The target is a bacterial hydrogenase formation chaperone of the HypC/HybG/HupF family.

Target sequence: MCLAVPAKIVAIEADTATIDVDGVRRPVNVSLVRDPKVGEYVIVHAGFAIQKWSESDVDEWRKIQEEMHSLE

Starting nanobody, numbered sequentially like the target: QVQLQESGGGLVQAGGSLRLSCAASGRTSSLAIMGWFRQAPGKEREFVAAIIFGLDRINYADSVKGRFTISRDNAKNTVYLQMNSLKPEDTAVYYCAAADEDNTNGKFDYWGQGTQVTVSS

Structure prediction before any mutation:
């Protein structure tokens, strides 16, 4: 249903972070989330980080992606 | 292309309540996010609450969670901030902000002029 893709924070300056999604880097506003840190993952909407994901959320997302690729 | 107008600020005693309104006008159909920020004298502007349209998602700052409620009147393109259990620390100018769904720079596109909220002890 939702095409949520976790994006990794690779740099932060003030309220703007740089995220990386499969090698593509983009700016994102992180003012809506608490205590953003480099190395953490966020869900992005309209140029804004709206949620931080835990390692377990990212791991679960990866498992779902692998399952979808194995479908005929 | 969007104008934001805040209203509802004022003076209130600690423990009291106040309701802020932010009316959006102009080309509002492309708005993806509306929310509230505040700035006390000598402090950096800080996030308070936001509603992400289309996802029905609401984010709150930890300092206001449980006391403030953000809501939207879809018919009027108006966002409200209900502020309960107010504390002197909530004293600030409250700004409405909004962003379009095609925003690419990670900054809010539109800001209101601000409305003063003063909480006396």
């Amino acid at each position: 249903m939702c095409l949520a893709v976790p994006a990794k924070i690779v740099a932060i300056e003030a309220d703007t972070a740089t995220i990386d999604v499969d090698g593509v880097r983009r700016p994102v506003n992180v003012s809506l989330v608490r205590d953003p840190k480099v190395g953490e993952y966020v869900i992005v909407h309209a140029g804004f980080a709206i949620q931080k994901w835990s390692e377990s959320d990212v791991d679960e997302w990866r498992k779902i992606q692998e399952e979808m690729h194995s479908l005929e | 292309q969007v104008q934001l107008q805040e209203s509802g600020g004022g003076l209130v005693q600690a423990g009291g309540s106040l309701r802020l309104s932010c009316a959006a006008s102009g080309r509002t159909s492309s708005l993806a996010i509306m929310g509230w920020f505040r700035q006390a004298p000598g402090k950096e502007r800080e996030f308070v609450a936001a509603i992400i349209f289309g996802l029905d998602r609401i984010n709150y700052a930890d300092s206001v969670k449980g006391r403030f409620t953000i809501s939207r009147d879809n018919a009027k393109n108006t966002v409200y901030l209900q502020m309960n259990s107010l504390k002197p620390e909530d004293t600030a100018v409250y700004y409405c902000a909004a962003a379009d769904e095609d925003n690419t720079n990670g900054k809010f596109d539109y800001w209101g002029q601000g409305t003063q909220v003063t909480v006396s002890s």

All structures and outcomes here reflect a computational prediction of the interface, and none is a laboratory measurement.

Once A32S/R57Y/G106Q is introduced in the first round, the predicted interaction weakens. In the starting nanobody, A32 grazes target H45 and A46, R57 lies against target I50 and Q51 and hydrogen-bonds to the I50 backbone, and the G106 backbone bonds to target N29. The variant cannot be placed reliably, so the responsible change is unknown.

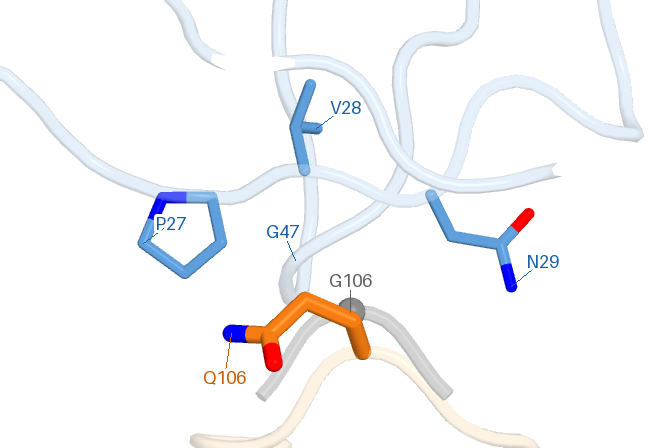
G106Q (old side chain gray, new orange) beside target P27, V28, N29 and G47 (blue). Each close-up shows one of several predicted models, with close polar atoms joined by dashes; some don't hold up in repeat predictions, and the text doesn't count them.

The D100E change, in CDR3, is predicted to be neutral for binding. Both acids only skim target A46, so the extra methylene apparently has little to act on. The starting design remains the incumbent.

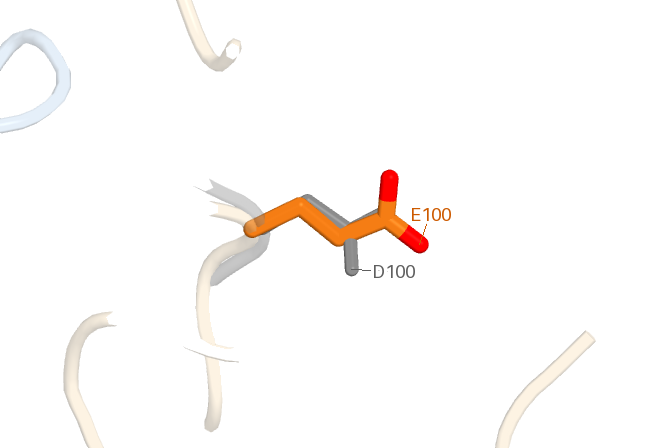
D100E, with no target residue near enough to be drawn.

I33L/G106R/F108E amounts to a large downgrade in predicted binding, and no dependable pose emerges. In the incumbent, I33 and F108 both rest on target F48, and F108 also meets target L32. A carboxylate would plausibly suit this hydrophobic surface poorly, although the other two changes may contribute.

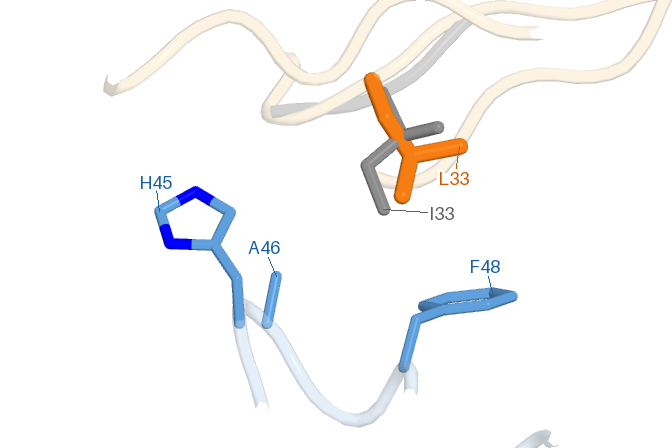
I33L, with the variant laid onto the earlier pose, beside target H45, A46 and F48.

The G106P variant looks like a better binder than the incumbent in the prediction. Proline keeps the backbone hydrogen bond to target N29 and adds packing against target P27, V28, N29 and G47. Its ring probably fills space that glycine leaves empty and may also stiffen CDR3. Elsewhere, binder I52 gains target L32, while binder F47 loses target S31. G106P is carried forward.

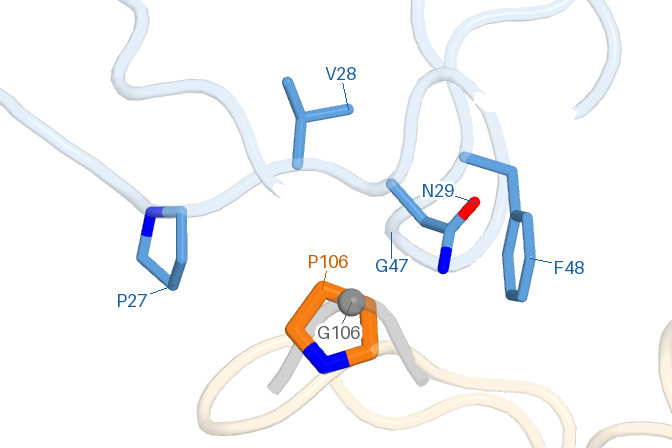
G106P beside target P27, V28, N29, G47 and F48.

Taken together, A99T/D102R/T104P appears to disfavor binding in the model. Binder T99 lies on target F48, as alanine did, but position 102 loses its faint contact with target A46 and G47, and position 104 its brush with target P27. These small differences do not clearly explain the decline.

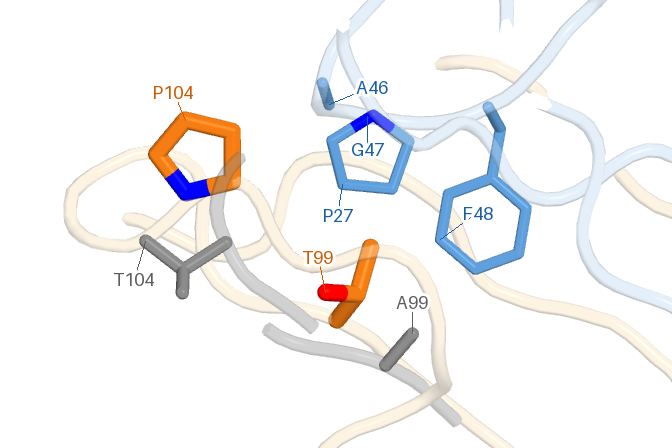
A99T and T104P beside target P27, A46, G47 and F48.

With G54R, in CDR2, the predicted interaction persists essentially unaltered. Arginine reaches target H45, where glycine had no stable contact, but the gain may be offset by the cost of ordering a flexible side chain. The change is not kept.

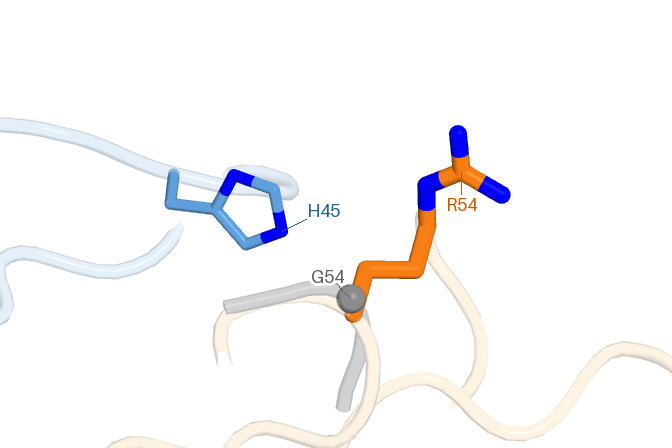
G54R beside target H45.

The K107E change is computed to be about neutral for binding. Either residue only grazes target N29 and F48, which may be why reversing the charge matters little. Nearby, binder N103 gains a hydrogen bond to the target A46 backbone, while binder I52 and F108 lose target L32. The incumbent stands.

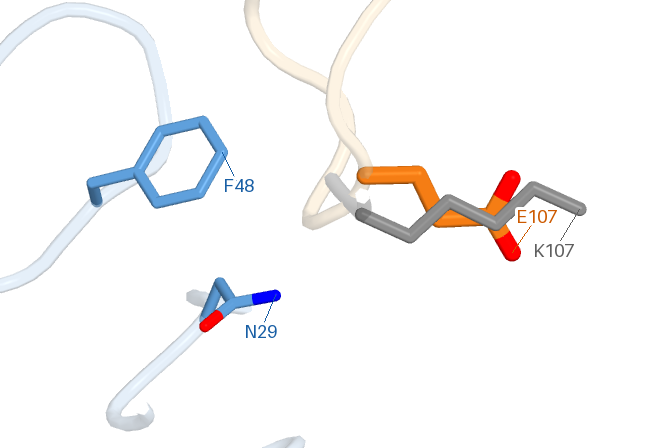
K107E beside target N29 and F48.

L55R/N103E/P106R is a severe downgrade to expected binding. Binder R55 adds a hydrogen bond to target H45 and packing on target I50, but E103 lacks the asparagine's bond to the target G47 backbone. R106 retains the backbone bond to target N29 yet packs only against target P27. The looser CDR3 fit is a likely contributor.

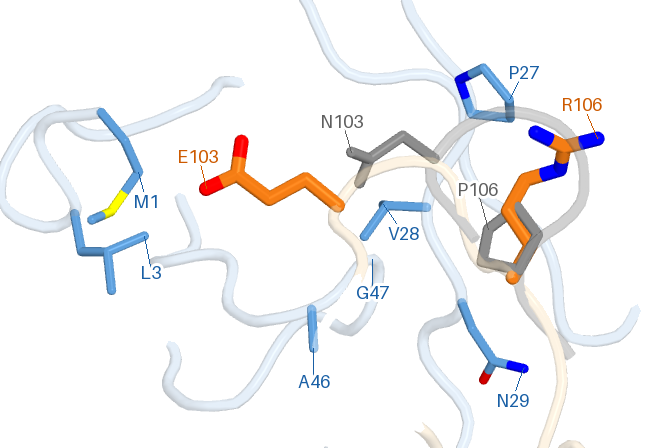
P106R and N103E beside target P27, V28, N29, A46 and G47.

The single L55R variant looks like a worse binder than the incumbent in the model. Arginine preserves leucine's packing on target H45 and extends to target I50, so lost contact is not the explanation. A positive charge may be costly beside this largely nonpolar patch.

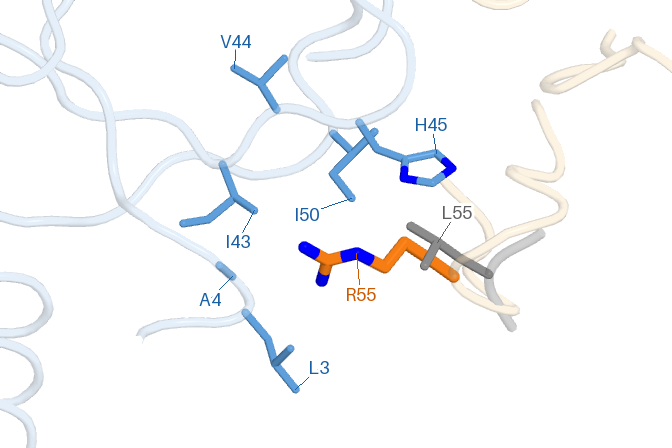
L55R beside target L3, A4, I43, V44, H45 and I50.

As a set, I52L/L55Y/R57S appears to disfavor predicted binding strongly. Binder L52 keeps target H45 and I50 but loses target L32, and Y55 only skims target C2 and H45. S57, probably too short, gives up the bond to the target I50 backbone and the packing on target Q51. Binder N59 also loses its bond to the target L32 backbone, so CDR2 loosens broadly.

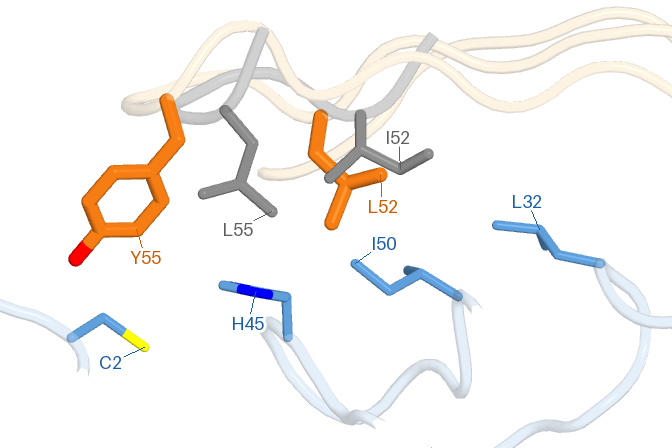
I52L and L55Y beside target C2, L32, H45 and I50.

Once A50S/I52E/F53Y is introduced, the modelled interaction weakens sharply, and the binder has no reliable placement. Binder A50 and F53 had only marginal contacts, whereas I52 sat against target L32, H45 and I50. Burying an acid there is the likeliest problem, though this round does not isolate it.

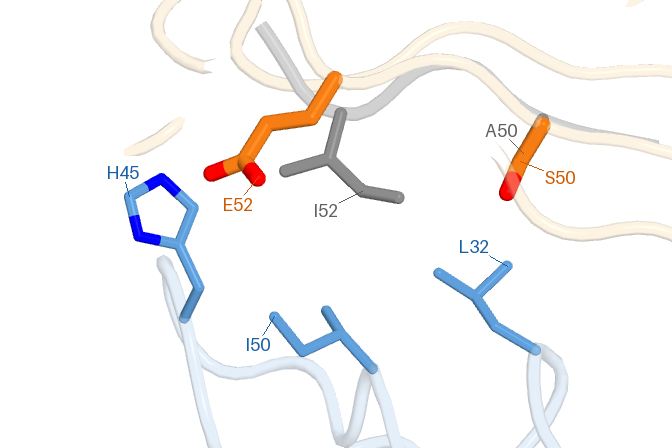
I52E and A50S, with the variant laid onto the earlier pose, beside target L32, H45 and I50.

The F53L/R57Q/K107E changes are predicted to help binding. Binder Q57 keeps the bond to the target I50 backbone and adds one to target Q51, a natural partner for its amide. L53 drops a faint contact with target H45, E107 remains peripheral, and binder N103 gains a bond to the target A46 backbone. K107E was neutral alone and Q57 is a plausible contributor, but credit cannot be assigned. All three changes enter the incumbent.

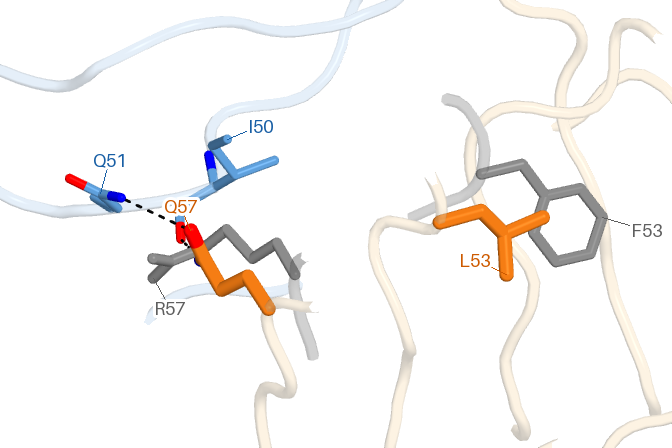
R57Q and F53L beside target I50 and Q51.

T104I is a neutral change for predicted binding and is not retained. Threonine brushes target P27 and G47, and isoleucine only P27, so the added hydrophobicity seems to find little to cover.

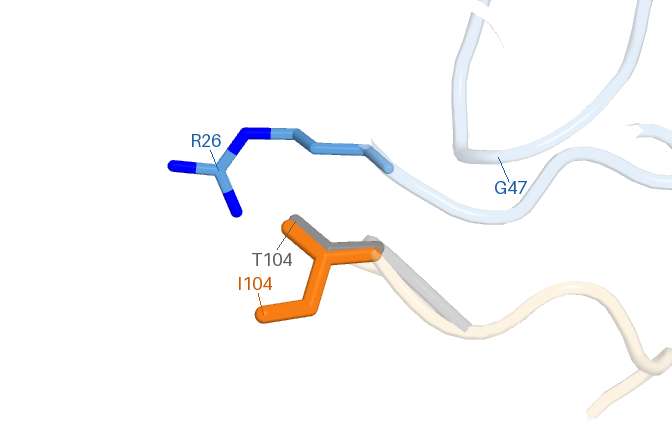
T104I beside target R26 and G47.

The D100E/N105E/F108P variant is expected to bind better than the incumbent. Binder E100 and E105 remain marginal near target A46, and P108 rests on target F48 as phenylalanine did. The main gains are in CDR1, where A32 now packs against target H45, and I33 trades target L32 for H45 and A46. A reshaped CDR3 may let CDR1 settle closer, although no change is isolated and D100E was neutral earlier. This variant becomes the incumbent.

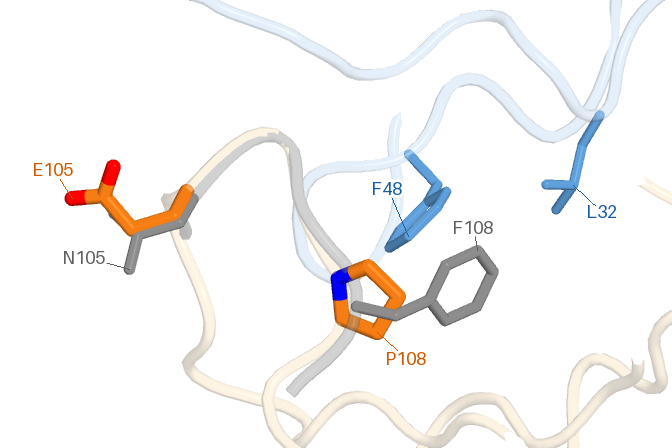
F108P and N105E beside target L32 and F48.

In combination, L55R/A99L/E107L appears to disfavor binding heavily in the prediction. Binder R55 reaches target C2 and I50 and hydrogen-bonds to target Q51, while binder Q57 loses its own bond to that residue. L99 covers target A46 and F48, both of which binder I33 loses, and L107 only grazes F48. The larger side chains seem to displace established contacts.

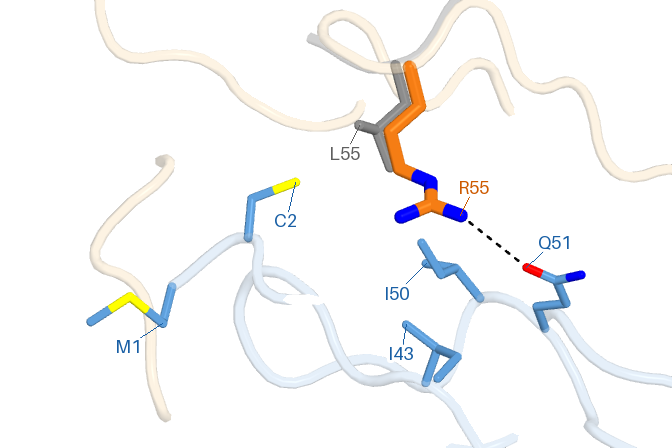
L55R beside target M1, C2, I43, I50 and Q51.

With Q57T, the predicted interaction weakens. Threonine makes no lasting target contact, forfeiting glutamine's hydrogen bonds to target Q51 and the I50 backbone, probably for lack of reach. Binder I33 also loses target H45, and binder K65 comes near the like-charged target R34. Q57 stays.

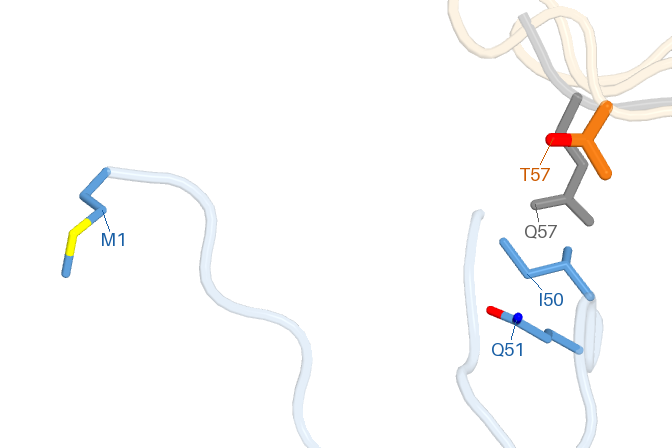
Q57T beside target M1, I50 and Q51.

The best design overall carries F53L/R57Q/D100E/N105E/G106P/K107E/F108P. It has a confidently modelled interface and is predicted to bind far better than the starting nanobody.

Final sequence: QVQLQESGGGLVQAGGSLRLSCAASGRTSSLAIMGWFRQAPGKEREFVAAIILGLDQINYADSVKGRFTISRDNAKNTVYLQMNSLKPEDTAVYYCAAAEEDNTEPEPDYWGQGTQVTVSS

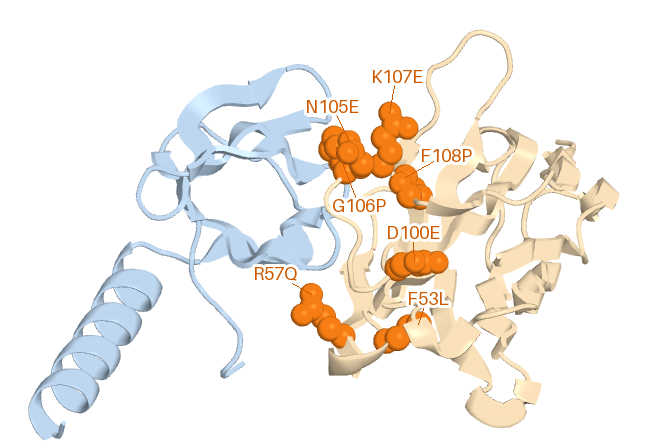
The final complex, with the target pale blue, the binder pale orange and side chains that differ from the start as orange spheres.

For this target, the predictions favor nonpolar cover of L32, H45, A46, F48 and I50, supplied by binder A32, I33, F47, A50, I52, A99 and P108. Proline at binder position 106, the only change predicted to help in isolation, fits against target P27, V28 and N29 while keeping the backbone bond to N29. Position 57 favors a long polar side chain, with glutamine reaching both target Q51 and the I50 backbone. Binder N59 and N103 provide further hydrogen bonds to the target backbone, and binder D62 forms a salt bridge with target R34, although positions 59 and 62 were never varied.

The predictions argue against arginine at binder position 55 and short side chains at 57. Less certainly, because these changes came in groups, they disfavor acids at 52, 103 and 108, long side chains at 106 and added bulk at 99. Positions 54, 100, 104 and 107 tolerate the single changes tried, with no predicted gain.